Nanobody mutations against the Clostridial protease Prp

Target, the ribosomal processing cysteine protease Prp from Clostridia: MITAKIFRNSRGAVSGFEISGHAGYAEHGGDIVCAAVSAIAYTAAGYFSEKKCGEKPFEYSEREGFMKLSAPQIGTEASEDRAAADAVLEAAVIGLKQIALSYGTEYIKVID

Starting nanobody (VHH): QLQLVESGGGLVQAGGSMRLSCAASGTAPIARMGWHRQAPGKQRELVARIEYVLPVYDDSVKGRFTISRDNTKNTVYLQMNSLKVEDTAVYYCAATSDPSFASAERFDYWGQGTQVTVSS

Structure prediction before any mutation:
Amino acid sequence: MITAKIFRNSRGAVSGFEISGHAGYAEHGGDIVCAAVSAIAYTAAGYFSEKKCGEKPFEYSEREGFMKLSAPQIGTEASEDRAAADAVLEAAVIGLKQIALSYGTEYIKVID
Amino acid sequence: QLQLVESGGGLVQAGGSMRLSCAASGTAPIARMGWHRQAPGKQRELVARIEYVLPVYDDSVKGRFTISRDNTKNTVYLQMNSLKVEDTAVYYCAATSDPSFASAERFDYWGQGTQVTVSS
């Protein structure tokens, strides 16, 4: 089972997520649930790697069966960078929830 | 199937730099590429891996080595700076078709290796 923990800031916007485990849907190389989750998570982390948003770098750590992403600290005022970061992270959360809805809690659970 | 061919190894003095290249050819999709190394009498160990733009490094090489990938040529590079005698090893290119984070350190395809020797 994959566990996806969603973190939110005081504004209610997604500030990051932690994803751990494996779905167990199929063997290595055939686990479409793991592949779908990986695509979503890597896309979100890749955005921050390419765009260099905020005053401080984003935090990203990864090991086998684990990944954690924390958005960079962006000032409290509204900005294009903050709006884009919030949208990217919310889209990732939507995707994770859709996978959880489709395959059920045997394979993935989203804790928001 | 995928074939991986390393190049760029050789002899270098401690403190020096070296760049390894690995060209991939074949029909299998490539989700992740990486570099491993094996010193005499030691187990093969992961040095660095890369999915698309997210490198992951072994702690022993962070800040000294940089992995990069040219997806248009199916080529991965390892830039090695501030080399130490302990970096002496055979360096293997590796690749996998599995994009899963659950198997992030598993690789299905391997090159023959290229020797890197760091002299004091």

The site combines a helical face of the target, from Cys34 to Glu50, with neighboring strands and the loops around His28 and Glu64. From the binder's CDR3, Phe101 reaches between helix and strands, while in CDR2, Arg49 pairs with target Glu62 and Leu54 rests against target Ala45 and Tyr60. Numbering is sequential along each chain and follows no antibody scheme. All structures and binding effects here are computed rather than measured. Each round mutates the baseline, meaning the best design so far.

1. In the presence of F101S, predicted binding to the target appears greatly diminished. The binder's Phe101 nestles among target Ile2, Ile19, Tyr42, Phe66 and Met67, and its backbone hydrogen-bonds to target Ser38 and Gly65. The serine has no reliably modelled position. A small polar side chain probably cannot fill this largely hydrophobic pocket. The starting design remains the baseline.

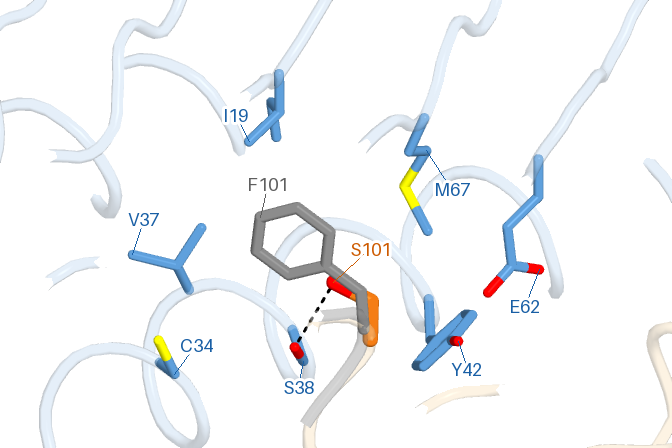
F101S, with the old side chain in gray, the new one in orange, and target residues including Ile19, Ser38, Tyr42 and Met67 in blue. Each close-up shows one of several predicted models, with close polar atoms joined by dashes; only those that persist from model to model count as bonds in the text.

2. Here's my read on P99F: probably a gain in predicted affinity. In CDR3, Pro99 leans on target Ala35, whereas phenylalanine lies farther along the helix, against Ser38, Ala39 and Tyr42. Binder Phe101 gives up its own contact with that tyrosine, and binder Glu51 comes near the like-charged target Glu62. Better coverage of the helix or release from proline's backbone constraints could explain the gain. P99F enters the baseline.

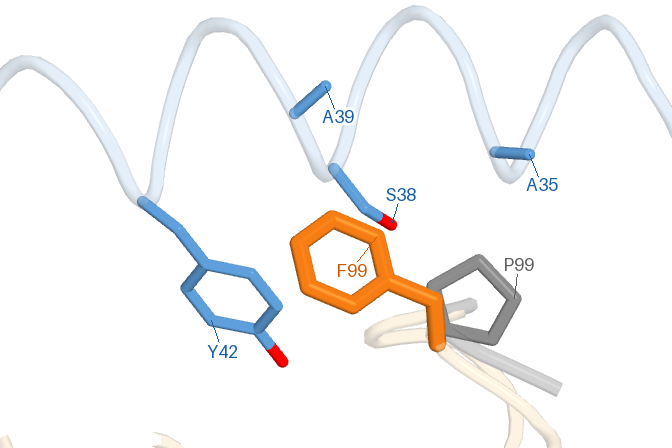
P99F beside target Ala35, Ser38, Ala39 and Tyr42.

3. With D98S + S100E in place, computed binding rises. Binder Ser98 loses the hydrogen bond that aspartate makes to the backbone of target Gly29. Position 100, however, goes from grazing the helix to fitting against target His28, Cys34 and Ala35, and it hydrogen-bonds to the backbone of Gly29, Gly30 and Asp31. Glutamate has the reach to bring a carboxylate to a loop's amide groups, though this round cannot divide the credit. Both mutations are carried forward.

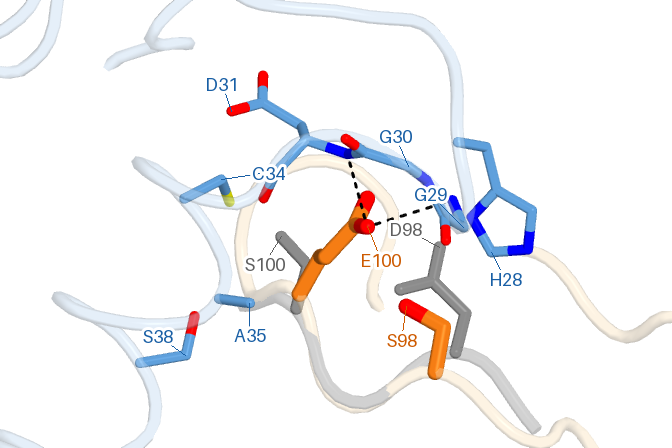
D98S + S100E at the target's His28 to Asp31 loop, with Cys34 and Ala35.

4. In the presence of E100S + E105T, modelled binding appears sharply reduced. Binder Ser100 lets go of the target's Gly29 to Asp31 loop. Binder Thr105 keeps a backbone hydrogen bond to target Glu64, adds another and removes a like-charge pairing, all of which looks helpful locally. Elsewhere, binder Arg32 and Tyr52 lose their hydrogen bonds to target Tyr42 and Glu50, respectively. The released loop is a plausible cause, but either mutation may contribute. Neither is kept.

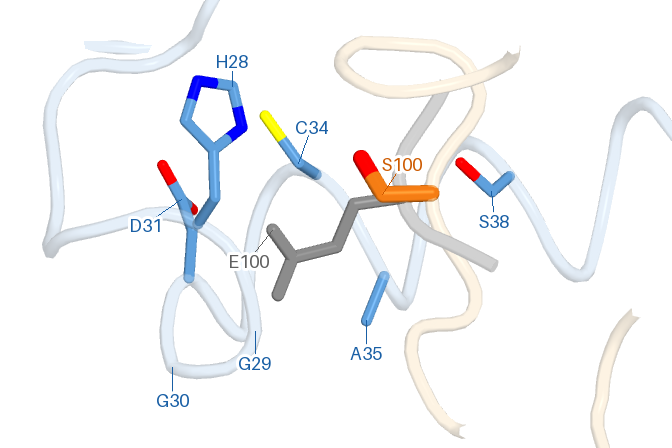
E100S with target Gly29, Gly30, Asp31, Cys34 and Ser38.

5. My read on A104H is a large loss in predicted affinity. In CDR3, Ala104 only brushes target Glu62 and Glu64. Histidine presses against Glu62 and hydrogen-bonds to target Tyr42 and the Arg63 backbone. Meanwhile, binder Phe101 loses its backbone hydrogen bond with target Gly65, and binder Arg32 loses its bond to Tyr42. The bulky ring may win its contacts by displacing more valuable ones. The baseline keeps alanine.

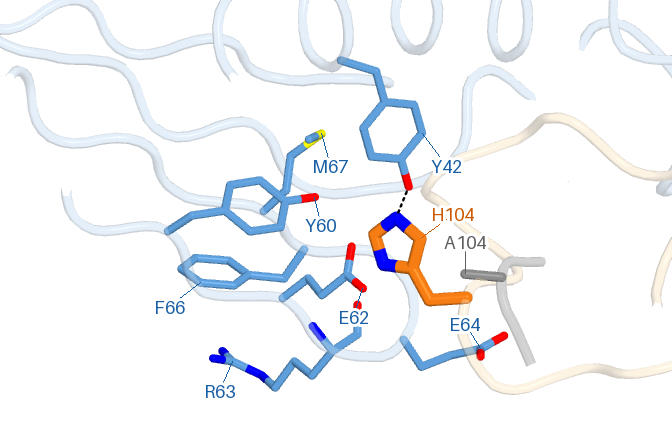
A104H among target Tyr42, Glu62, Arg63 and Glu64.

6. With E51L in place, predicted binding rises. Both the old and new side chains at this CDR2 position lie against target Tyr42, and binder Leu54 now joins in on that ring. Leucine probably suits an aromatic neighbor better than a carboxylate, which is costly to shield from water. It also removes a negative charge from the vicinity of target Glu62. E51L joins the baseline.

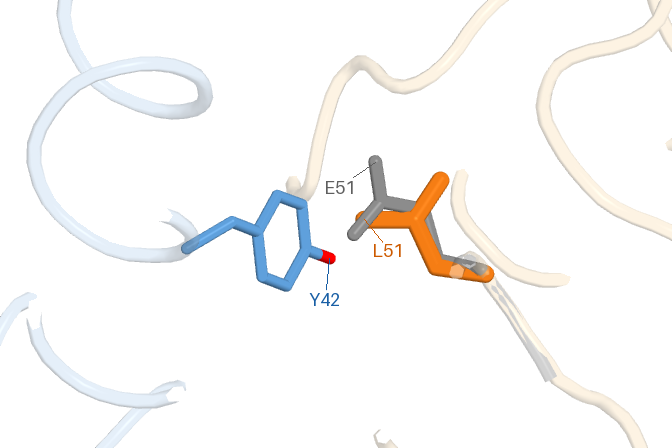
E51L next to target Tyr42.

7. In the presence of E100S alone, computed binding appears diminished. Binder Ser100 only skims the helix, and the hydrogen bonds to target Gly29, Gly30 and Asp31 disappear. Binder Phe101 also loses contact with target Cys34 and Met67. This isolates a contribution from Glu100, probably through its hold on the loop. The drop is smaller than in round 4, although the baselines differ. Glutamate stays.

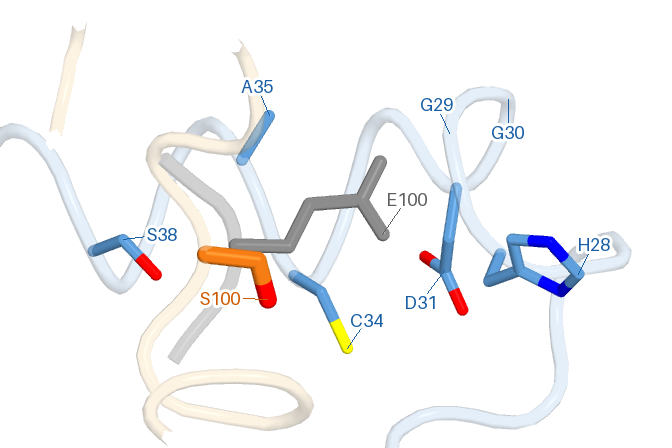
E100S near target His28, Gly29, Gly30, Asp31 and Ala35.

8. For R49Q + L54S, my read is a large loss in modelled affinity. Binder Gln49 cannot reproduce arginine's salt bridge and hardly meets target Glu62. Binder Ser54 trades leucine's packing against target Tyr42, Ala45 and Tyr60 for glancing contact with the helix. A new salt bridge from binder Arg106 to target Glu64 evidently does not compensate. Charge pairing and hydrophobic contact go together here, so their costs cannot be separated. The baseline stands.

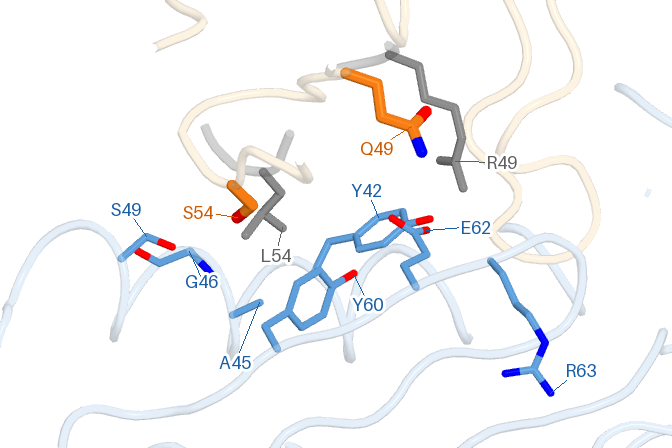
R49Q + L54S with target Tyr42, Ala45, Tyr60 and Glu62.

9. With R49G in place, predicted binding falls steeply. The salt bridge to target Glu62 vanishes, and glycine makes no lasting contact. Contacts also shift in CDR3, where Glu100 loses packing against target Asp31 and Ala35, and Phe101 against target Met67. Beyond removing the charge, glycine may loosen the binder's local structure. Arg49 is retained.

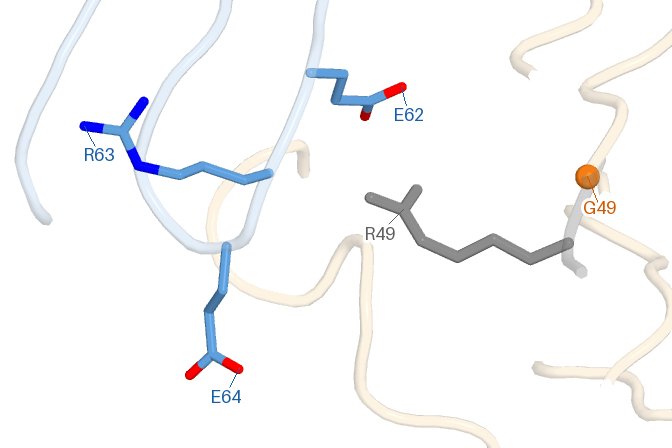
R49G opposite target Glu62, Arg63 and Glu64.

10. In the presence of F99V, modelled binding appears essentially unaffected. Binder Val99 gives up the ring's contacts with target Ala39 and Tyr42, but it touches Ala35 and makes a backbone hydrogen bond to Ser38. An aromatic ring therefore seems unnecessary, and the gain in round 2 may owe something to simply replacing proline, whose backbone cannot donate a hydrogen bond. Phe99 stays in the baseline.

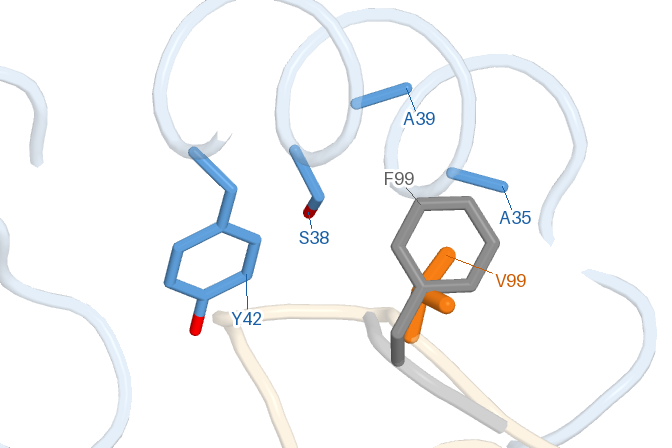
F99V along target Ala35, Ser38, Ala39 and Tyr42.

11. Here's my read on R32F + R106N: probably a loss in computed affinity. In CDR1, Phe32 replaces a hydrogen bond to target Tyr42 with packing. In CDR3, Asn106 keeps contact with target His28 and adds a backbone hydrogen bond to it. These exchanges look harmless, but binder Leu54, Glu100 and Phe101 lose contact with target Tyr42, Ala35 and Phe66, respectively. The cost may be indirect and cannot be assigned to either mutation. Both are dropped.

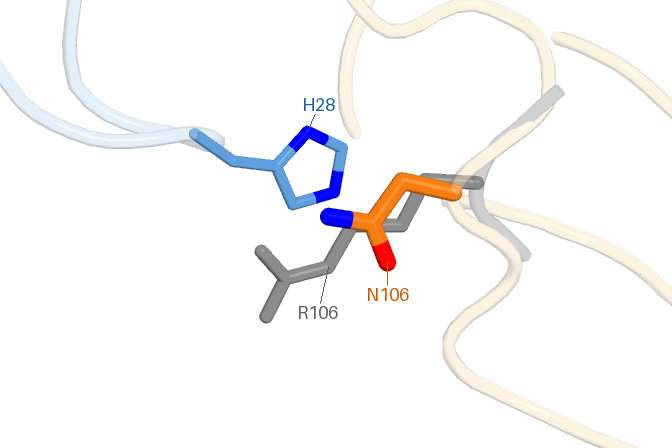
R106N beside target His28.

12. With R49N in place, expected binding falls. Binder Asn49, short and neutral, makes no stable contact with the target, and binder Glu105 loses its backbone hydrogen bond to target Glu64. Glutamine, glycine and asparagine all forfeit the salt bridge to target Glu62, which suggests that this position needs arginine's length and positive charge. The baseline is unchanged.

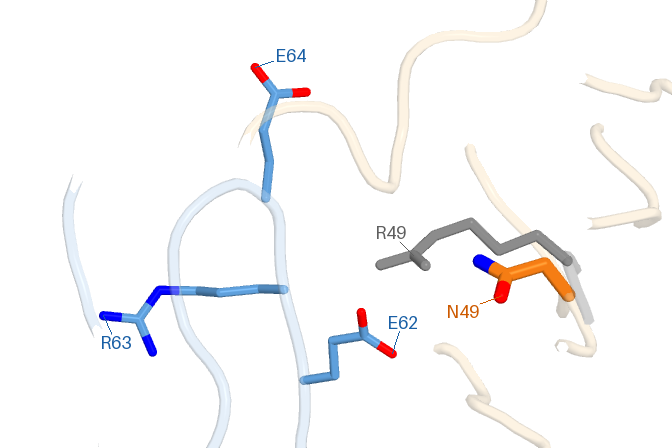
R49N with target Glu62, Arg63 and Glu64.

13. In the presence of A104S, predicted binding appears about the same. Like alanine, binder Ser104 makes only faint contact, here with target Tyr42 and the stretch from Glu62 to Gly65. Set beside the histidine result, this suggests that size matters more than polarity at this position. Ala104 remains.

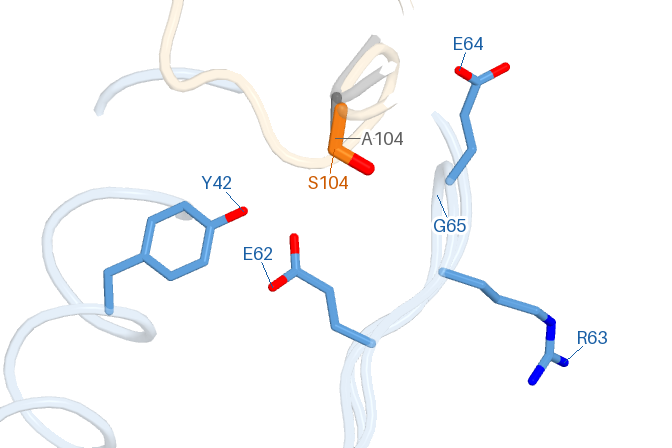
A104S near target Tyr42 and Glu62 through Gly65.

14. My read on S103Y is a probable loss in modelled affinity. Binder Ser103 both touches target His28 and hydrogen-bonds to it, while tyrosine keeps only the packing. Binder Asp108 loses its hydrogen bond to the same histidine. The short hydroxyl side chain seems to fit a polar network that the larger ring disturbs. The mutation is not kept.

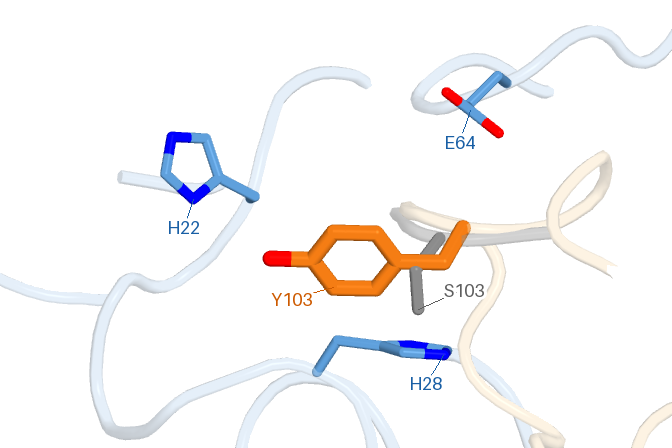
S103Y among target His22, His28 and Glu64.

15. With V56P in place, computed binding falls. In CDR2, Val56 rests against target Glu62, whereas proline has no consistent contact. Binder Arg49 gains a hydrogen bond to the backbone of that glutamate, but this is apparently not enough. The lost packing, proline's restriction of the backbone, or both may be responsible. Val56 stays.

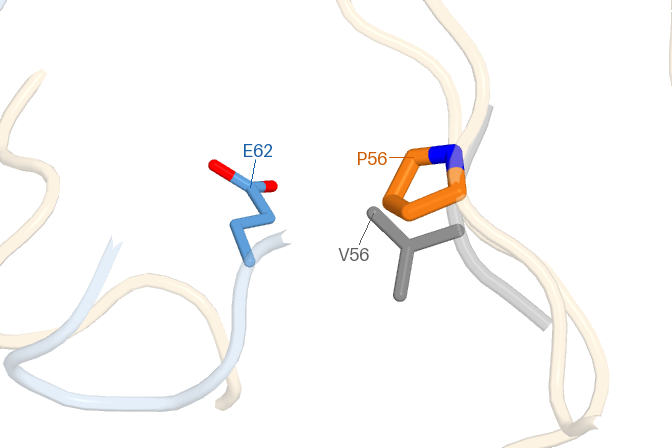
V56P next to target Glu62.

16. In the presence of Y52E + E100L, predicted binding appears diminished. Binder Glu52 loses tyrosine's hydrogen bond to target Glu50, and the like charges may repel. Binder Leu100 still meets target Cys34 and Ala35, but its side chain cannot hydrogen-bond to the adjacent loop. Binder Ser103 also parts from target His28. Each mutation removes polar contacts, so neither can be singled out. The baseline holds.

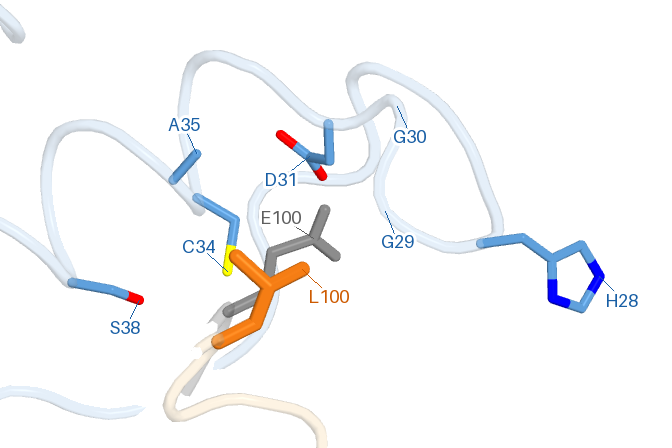
E100L with target Gly29, Gly30, Asp31, Cys34 and Ala35.

The best design overall is the baseline set in round 6, carrying E51L + D98S + P99F + S100E. Its predicted binding is far better than that of the starting nanobody, and its interface is modelled with moderate confidence.

Final nanobody: QLQLVESGGGLVQAGGSMRLSCAASGTAPIARMGWHRQAPGKQRELVARILYVLPVYDDSVKGRFTISRDNTKNTVYLQMNSLKVEDTAVYYCAATSSFEFASAERFDYWGQGTQVTVSS

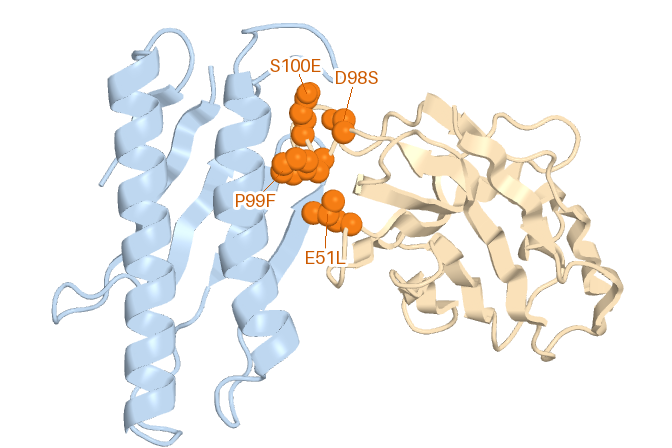
The whole final complex, with the target in pale blue, the binder in pale orange, and the side chains that differ from the start as orange spheres.

Against this target, the predictions favor a binder anchored by Phe101, Glu100 and Arg49. Position 101 supplies a large hydrophobic ring for the pocket lined by target Ile2, Ile19, Phe66 and Met67. Position 100 supplies a carboxylate with enough reach to meet the backbone of target Gly29 to Asp31. Position 49 supplies a long, positive side chain to pair with target Glu62.

Around these anchors, the predictions favor nonpolar contact with the target helix, especially at Tyr42. That means leucine at binder position 51, phenylalanine or valine at 99, and probably leucine at 54, which is changed only as part of a pair. They also favor a small residue at binder position 104, serine at 103 to hydrogen-bond with target His28, and valine at 56 beside target Glu62.

The binder changes they disfavor are short or neutral replacements for the charged anchors, serine at 101, glutamate at 51, bulky rings at 103 or 104, and proline at 56 or 99. An added contact appears to be worth little when it comes at the expense of those the anchors already make.